The target is the ATP synthase epsilon chain from Eubacteriales.

Target sequence: MAEKSTNKVKFTVVTPYKNFFEKKVSSVILPTLDGEIGFMPGHTPLVLALKPGIVTVRIDDEISHFTVSEGYAEVGQHLVLAVCNAAESPEEIHVRWIREALDEANEDRKKILKIEDPDARAYALKEVDQKIARAKARIHLIELYGSDHQKERLVELELI

Starting minibinder sequence: MSKKVKEAIKVLEKLEGKTDEEIVKIAKEEAEKLQKHIQKKIKNPDGKDSKETTKMIELWKTLVVLAAAAELGTTQKKLFKMLKKAKEKVKKEE

Modelled complex:
Amino acid sequence: MAEKSTNKVKFTVVTPYKNFFEKKVSSVILPTLDGEIGFMPGHTPLVLALKPGIVTVRIDDEISHFTVSEGYAEVGQHLVLAVCNAAESPEEIHVRWIREALDEANEDRKKILKIEDPDARAYALKEVDQKIARAKARIHLIELYGSDHQKERLVELELI
Amino acid sequence: MSKKVKEAIKVLEKLEGKTDEEIVKIAKEEAEKLQKHIQKKIKNPDGKDSKETTKMIELWKTLVVLAAAAELGTTQKKLFKMLKKAKEKVKKEE
Repeated sequence: MAEKSTNKVKFTVVTPYKNFFEKKVSSVILPTLDGEIGFMPGHTPLVLALKPGIVTVRIDDEISHFTVSEGYAEVGQHLVLAVCNAAESPEEIHVRWIREALDEANEDRKKILKIEDPDARAYALKEVDQKIARAKARIHLIELYGSDHQKERLVELELI
Repeated sequence: MSKKVKEAIKVLEKLEGKTDEEIVKIAKEEAEKLQKHIQKKIKNPDGKDSKETTKMIELWKTLVVLAAAAELGTTQKKLFKMLKKAKEKVKKEE
């Protein structure tokens, strides 16, 4: 006997380093270049560009959140697949690493602004801006859903 | 260009003209090989990987997206446009 749920869609998040998430979900909200877009079962086929931000997942009455970096999403009738460089739940975020990533990106930005070729400069700035956006998404996730300890660390490390 | 990157590019080239089922199978298999190789590197979510590892990550993304697009029934014309851009990007970085 086969039983299928038509009120859920398979949501998968993969990174080069691990398969972060794979469950049937009631809905998912993805951070895209066009804003936050929600998907439910039966959505028409679509390919989207992801920006760093918060993913919200609902499974029945339970809601969870995690960050994704830049990447792509493939959406279909029975599948939502997010492919990105990094994904992290609030519990996985090390606040000191956010500080370190921002410091490095800001130093890299100073060097990139000295590049004379405007096309090369713009390309390199895009890469650095994505790193900064990733860090900001992690900060935002902790502000909303982090532990009290993580929130205190944000203040201590001058991230807010 | 490393041996792994050259092998992945050859796989991408062979996908032209394949059926959707063949693309799904072949692209997923190659993506898994690349992911295992990438996982042997020190994890760096902020992009401190070597240039070789960065190329492998871009190829891995292409293969995963291509397999999913084929599974979803995206037109072959759109899939091959994605393949062409990905191959050009990797080759230009040599």

All structures and binding outcomes here are computational predictions, and none has been measured.

## Candidate 1: Glu93Gln

The Glu93Gln variant's predicted binding parallels that of the starting design. In the binder's fourth helix, Glu93 has no lasting partner, whereas Gln93 rests against target Tyr123 and hydrogen-bonds to target Glu127. A neutral amide suits an acidic neighbor, but these contacts bring no evident benefit. The starting design remains the running best.

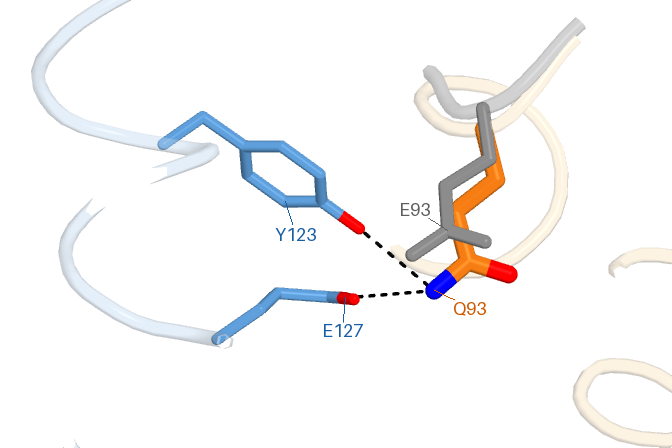
Glu93Gln near target Tyr123 and Glu127, with the old binder laid onto the new pose, the old side chain gray, the new one orange and target residues blue. In every panel, a dashed line is a polar contact in that particular model; some don't hold up in repeat predictions, and the text doesn't count them.

## Candidate 2: Ile57Gln

Relative to the running best, Ile57Gln is predicted to make a better binder. In helix 3, Ile57 lies against target Pro16. Gln57 instead hydrogen-bonds to target Tyr17 and touches Asn85, which suggests that an amide serves these polar neighbors better than a hydrocarbon. The pose also shifts: binder Lys61 meets target Tyr72, and binder Gln35 and Gln39 redirect their hydrogen bonds to the target's Pro16 backbone. The replacement is carried forward.

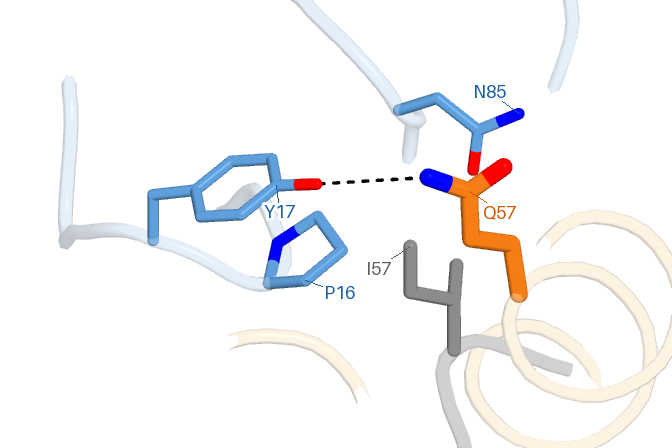
Ile57Gln with target Pro16, Tyr17 and Asn85.

## Candidate 3: Ile38Tyr, Gln57Met, Lys61Arg

Once Ile38Tyr, Gln57Met and Lys61Arg are introduced, the modelled interaction weakens sharply. In the running best, Ile38 in helix 2 covers target Pro16 and Tyr17, and binder Gln57 bonds to that tyrosine. Binder Lys61, in helix 3, stretches along target Tyr72, Val83, Cys84 and Asn85 and hydrogen-bonds to the Glu70 backbone. The variant cannot be placed reliably, so its contacts are unknown. Added bulk or the lost amide could be responsible, but no replacement can be singled out. None is kept.

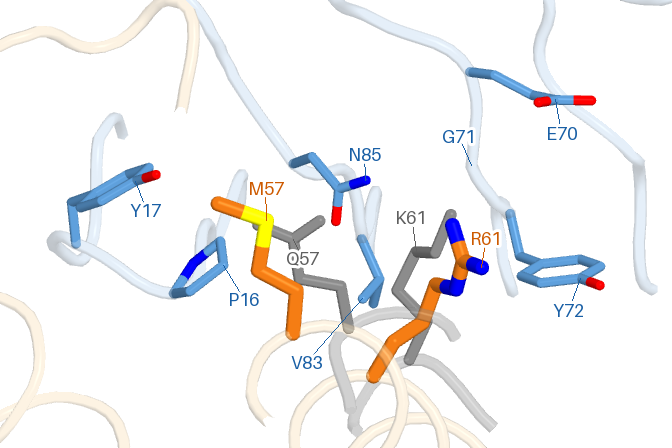
Lys61Arg and Gln57Met with target residues including Tyr17, Glu70, Tyr72 and Asn85.

## Candidate 4: Thr54Arg, Trp60Leu, Glu93Phe

The variant with Thr54Arg, Trp60Leu and Glu93Phe is predicted to be a much weaker binder than the running best. In helix 3, the broad ring of Trp60 spans target Val14, Thr15, Pro16 and Val83, while leucine reaches only Pro16. Binder Thr54 had grazed target Glu127, and binder Glu93 had leaned on target Tyr123; neither successor finds a stable partner. Lost nonpolar coverage is a plausible cause, although this candidate does not isolate it. The set is discarded.

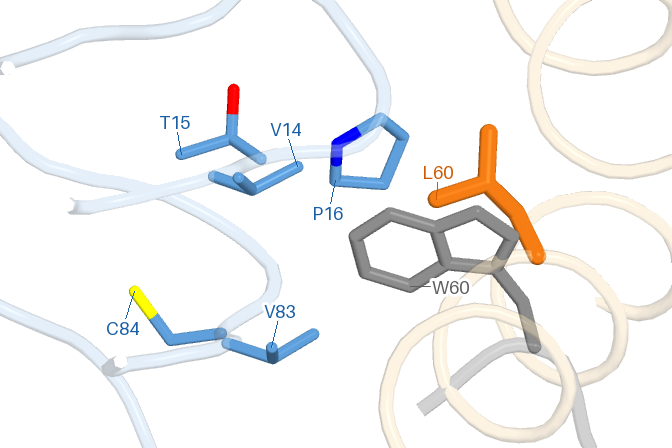
Trp60Leu with target Val14, Thr15, Pro16, Val83 and Cys84.

## Candidate 5: Val64Leu

In computed binding, the Val64Leu variant underperforms the running best. Both side chains touch target Val83 from helix 3. With leucine, binder Leu72 reaches target Gly76, but target Tyr17 loses its contact with binder Ile38 and its hydrogen bond to binder Gln57. The longer side chain may act as a wedge where valine already fits. Val64 stays.

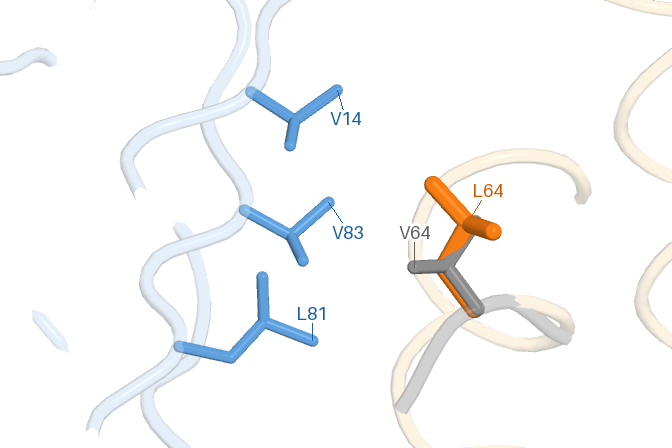
Val64Leu with target Val14, Leu81 and Val83.

## Candidate 6: Lys61Trp

Compared with the running best, Lys61Trp is expected to give a poorer binder. Tryptophan still lies against target Val83, Cys84 and Asn85 and adds a hydrogen bond to Asn85, but it gives up target Tyr72 and the Glu70 backbone bond. The pose moves, and binder Gln57 no longer rests on target Asn85. A rigid ring apparently cannot reproduce lysine's combination of flexible stem and terminal hydrogen-bond donor. Lys61 is retained.

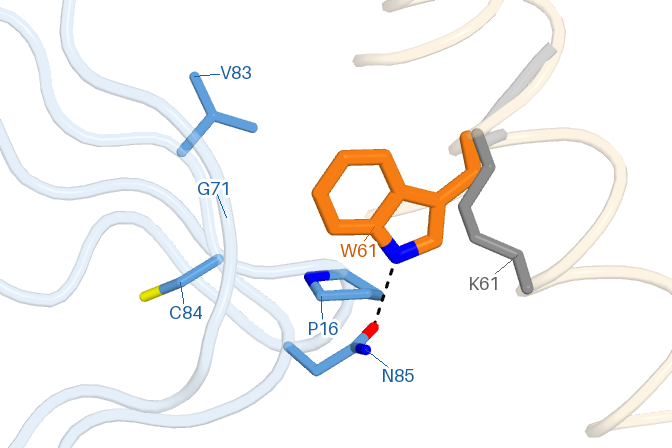
Lys61Trp near target Val83, Cys84 and Asn85, with the old binder laid onto the new pose.

## Candidate 7: Gln57Ile, Lys61Gln, Thr74Glu

With Gln57Ile, Lys61Gln and Thr74Glu in place, the predicted interaction weakens greatly. The outgoing residues all form hydrogen bonds: Gln57 to target Tyr17, Lys61 to the target's Glu70 backbone, and loop residue Thr74 to target Glu74. The new glutamate might repel target Glu74, but no dependable pose emerges to support this or to separate the effects. The running best is unchanged.

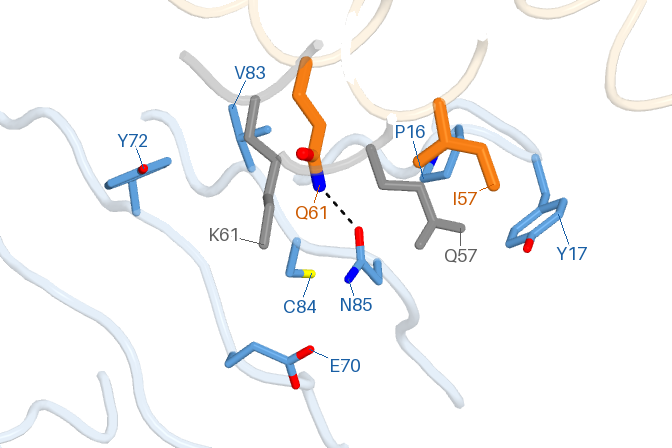
Lys61Gln and Gln57Ile with target residues including Tyr17, Glu70, Tyr72 and Asn85.

## Candidate 8: Ile42Gln

The Ile42Gln variant is modelled as a stronger binder than the running best. Ile42 sits against target Tyr17 from the loop after helix 2, whereas glutamine only brushes it. Binder Val65 also loses touch with target Val83. The contacts therefore do not explain the gain, though a polar residue may suit this loop better. This candidate becomes the running best.

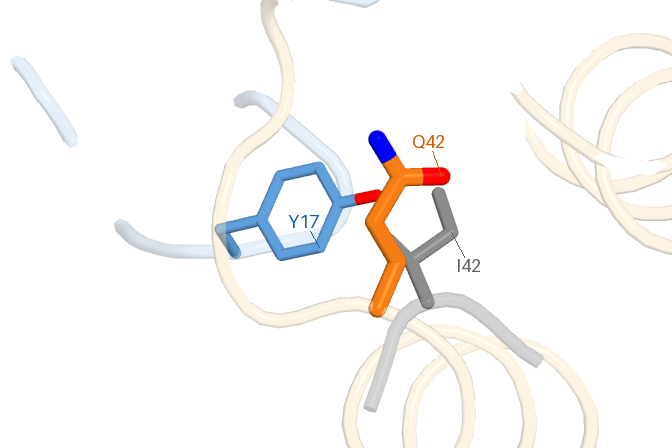
Ile42Gln with target Tyr17.

## Candidate 9: Val65Ile

Predicted binding of the Val65Ile variant roughly matches the running best. In helix 3, valine touches target Tyr72, and isoleucine extends along the same strand to Ala73 and Glu74. There seems to be room for the extra carbon, but wider contact yields no clear advantage. Val65 remains in the running best.

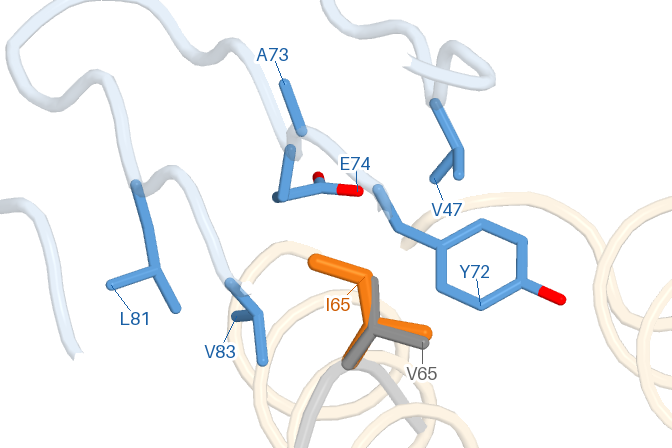
Val65Ile with target residues including Tyr72, Ala73 and Glu74.

## Candidate 10: Lys48Leu, Lys61Tyr, Val65Phe, Ala68Ser

Relative to the running best, Lys48Leu, Lys61Tyr, Val65Phe and Ala68Ser together make a poorer predicted binder. In a shifted pose, binder Tyr61 touches target Pro16 and Val83 and bonds to Asn85, but lacks lysine's contacts with Glu70 and Tyr72. Binder Phe65 also leaves target Tyr72 and merely skims Glu74.

In the binder's loop, Leu48 trades contact with target Glu104 for a backbone hydrogen bond to target Tyr17. In helix 3, Ser68 bonds to target Glu74, which alanine simply touched. These new bonds may fail to offset the retreat from target Tyr72, though individual effects are unresolved. None of the replacements is adopted.

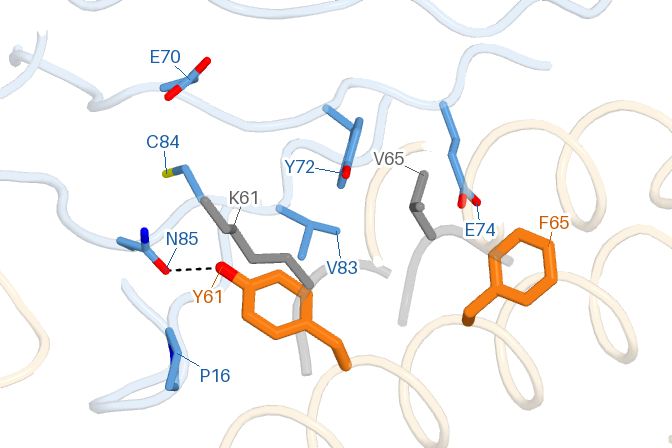
Lys61Tyr and Val65Phe with target residues including Glu70, Tyr72, Glu74 and Asn85.

## Candidate 11: Glu93Gln

Once Glu93Gln is introduced into the current running best, the computed interaction persists essentially unaltered. Binder Glu93 now lies on target Tyr123, close to the like charge of target Glu127. Glutamine keeps the ring contact and hydrogen-bonds to Glu127. The apparent repulsion thus seems to cost little, and the replacement is not taken up here.

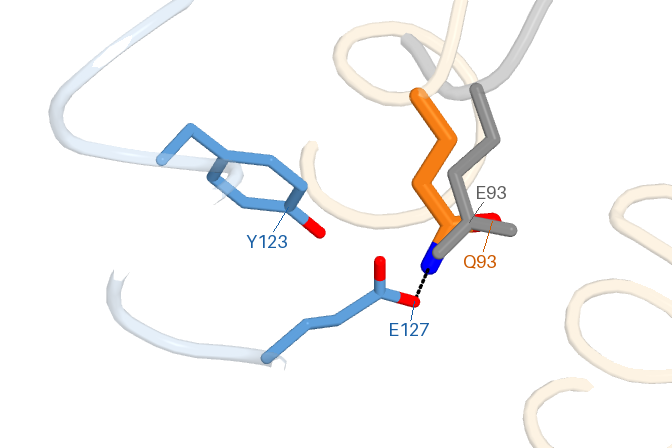
Glu93Gln with target Tyr123 and Glu127.

## Candidate 12: Lys4Ile, Gln35Lys, Val65Ile, Glu93Gln

The variant combining Lys4Ile, Gln35Lys, Val65Ile and Glu93Gln is predicted to be a stronger binder than the running best. Position 4, in helix 1, has no persistent target contact in either form. In helix 2, Lys35 stays against target Pro16 but loses glutamine's bond to its backbone. Binder Ile65 again spans target Tyr72 to Glu74, and binder Gln93 hydrogen-bonds to target Tyr123 while removing a negative charge near Glu127.

Val65Ile and Glu93Gln each make little difference alone, so the gain may come from the other replacements or from the combination. All four are carried forward.

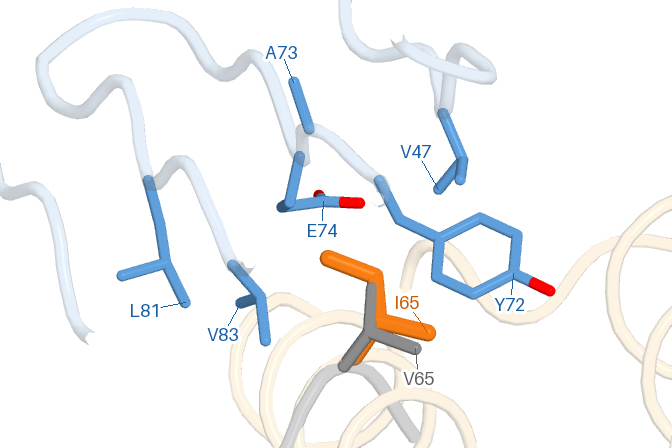
Val65Ile with target residues including Val47, Tyr72, Ala73 and Glu74.

## Candidate 13: Lys61Gln, Thr62Leu, Ala68Lys

The variant carrying Lys61Gln, Thr62Leu and Ala68Lys, all in helix 3, underperforms the running best in modelled binding. Gln61 retains target Tyr72 and Val83 and bonds to Asn85, but not to the Glu70 backbone. Binder Leu62 settles against target Tyr72, which threonine hardly reached, and binder position 68 exchanges target Glu74 for Leu81. Every candidate that replaces Lys61 fares worse, which points to its loss, although the accompanying replacements may contribute. The set is dropped.

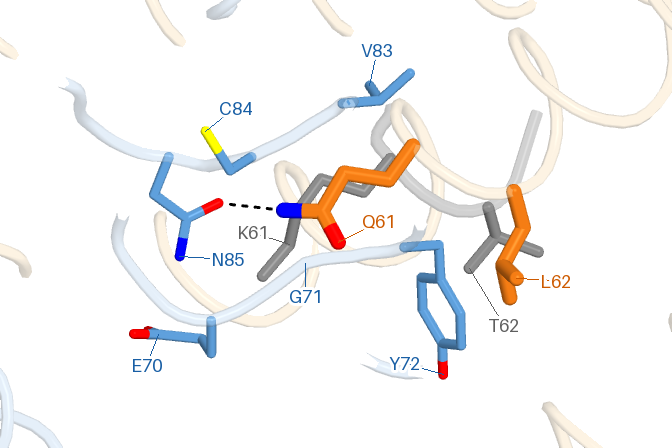
Lys61Gln and Thr62Leu with target residues including Glu70, Tyr72, Val83 and Asn85.

## Candidate 14: Trp60Leu

Against the running best, Trp60Leu alone is predicted to make a far poorer binder. Tryptophan bridges target Val14, Thr15, Pro16 and Val83, and with leucine no trustworthy bound arrangement is found. The smaller side chain probably cannot cover this largely nonpolar patch. The isolated result also supports a role for Trp60Leu in the decline of candidate 4. Trp60 is retained.

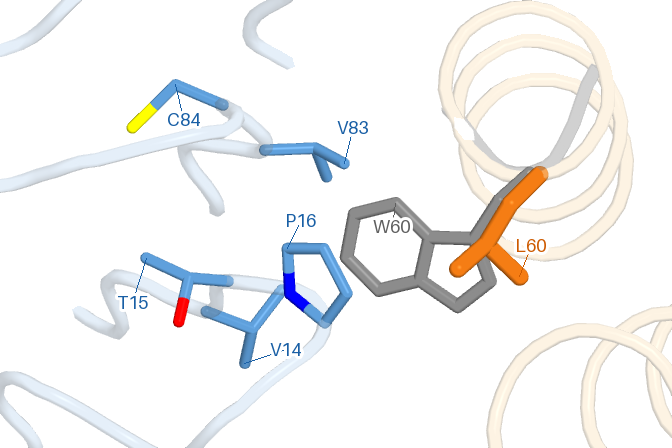
Trp60Leu near target Val14, Thr15, Pro16 and Val83, with the variant laid onto the earlier design's pose.

## Candidate 15: Asp46Gly

After Asp46Gly is introduced, the predicted interaction stays about the same. The binder's loop aspartate rests against target Trp97, while glycine has no regular partner. Elsewhere, binder Lys92 gains target Tyr123, and binder Thr74 loses target Pro45. The aspartate side chain appears dispensable in this setting, but the running best keeps it.

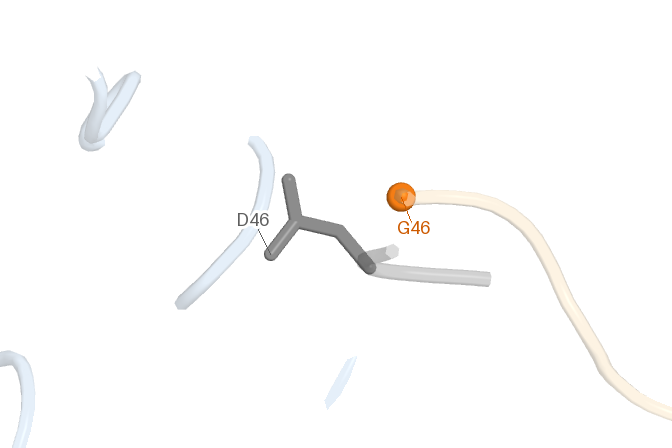
Asp46Gly, with the old binder laid onto the new pose and no target residue close enough to draw.

## Candidate 16: Ile9Leu, Lys48Pro, Leu66Val

The variant with Ile9Leu, Lys48Pro and Leu66Val is expected to be a stronger binder than the running best. Positions 9 in helix 1 and 66 in helix 3 make no sustained target contact before or after, and Pro48 gives up lysine's glancing touch on target Glu104.

The effect seems indirect. Binder Pro45 now meets target Tyr17 and Ala86, and binder Lys92 meets target Tyr123, while binder Thr74, Met82 and Gln93 lose interactions. Proline may stiffen the loop in a useful shape, but its contribution is not isolated. All three replacements are kept.

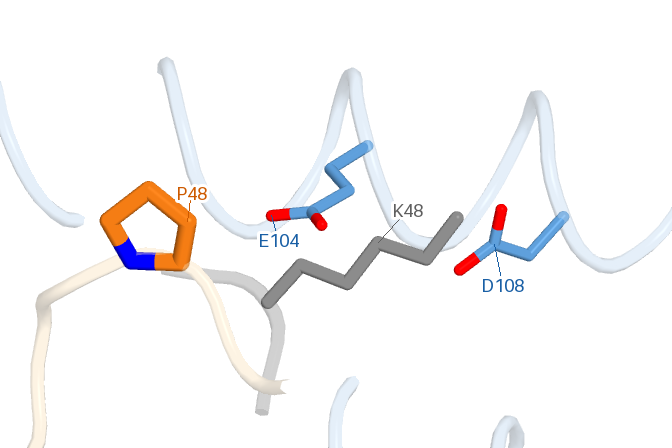
Lys48Pro with target Glu104 and Asp108.

## Final design and interface preferences

Candidate 16 is the overall best, with far better predicted binding than the start and a confidently modelled interface. It carries Lys4Ile, Ile9Leu, Gln35Lys, Ile42Gln, Lys48Pro, Ile57Gln, Val65Ile, Leu66Val and Glu93Gln.

Final sequence: MSKIVKEALKVLEKLEGKTDEEIVKIAKEEAEKLKKHIQKKQKNPDGPDSKETTKMQELWKTLVIVAAAAELGTTQKKLFKMLKKAKEKVKKQE

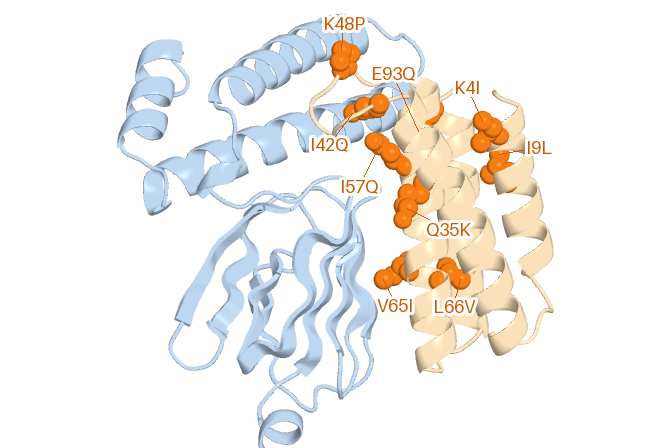
The whole final complex, with the target pale blue, the binder pale orange and side chains that differ from the start as orange spheres.

The predictions favor an interface centered on binder helix 3. Position 60 calls for tryptophan's broad ring over target Val14 to Pro16 and Val83. Position 61 favors lysine, which lies along target Tyr72 and Val83 to Asn85 while bonding to the Glu70 backbone. Position 57 prefers glutamine, whose amide bonds to target Tyr17 and Asn85 in the final model. Compact valine suits binder position 64, and either valine or isoleucine serves at 65.

Around this center, binder Lys35, Ile38, Gln39 and Pro45 engage the target's Pro16–Tyr17 loop, and polar glutamine is favored over isoleucine at binder position 42. The final model also has salt bridges from binder Asp46 to target Arg134 and Arg138, binder Asp49 to target Lys131, and binder Lys89 to target Glu70. Their value is unproven, and removing Asp46 from an earlier design changes little.

The predictions argue against shrinking Trp60, replacing Lys61 or enlarging Val64 to leucine. They also caution against judging a replacement by added contacts alone, since new hydrogen bonds can accompany unchanged or weaker computed binding.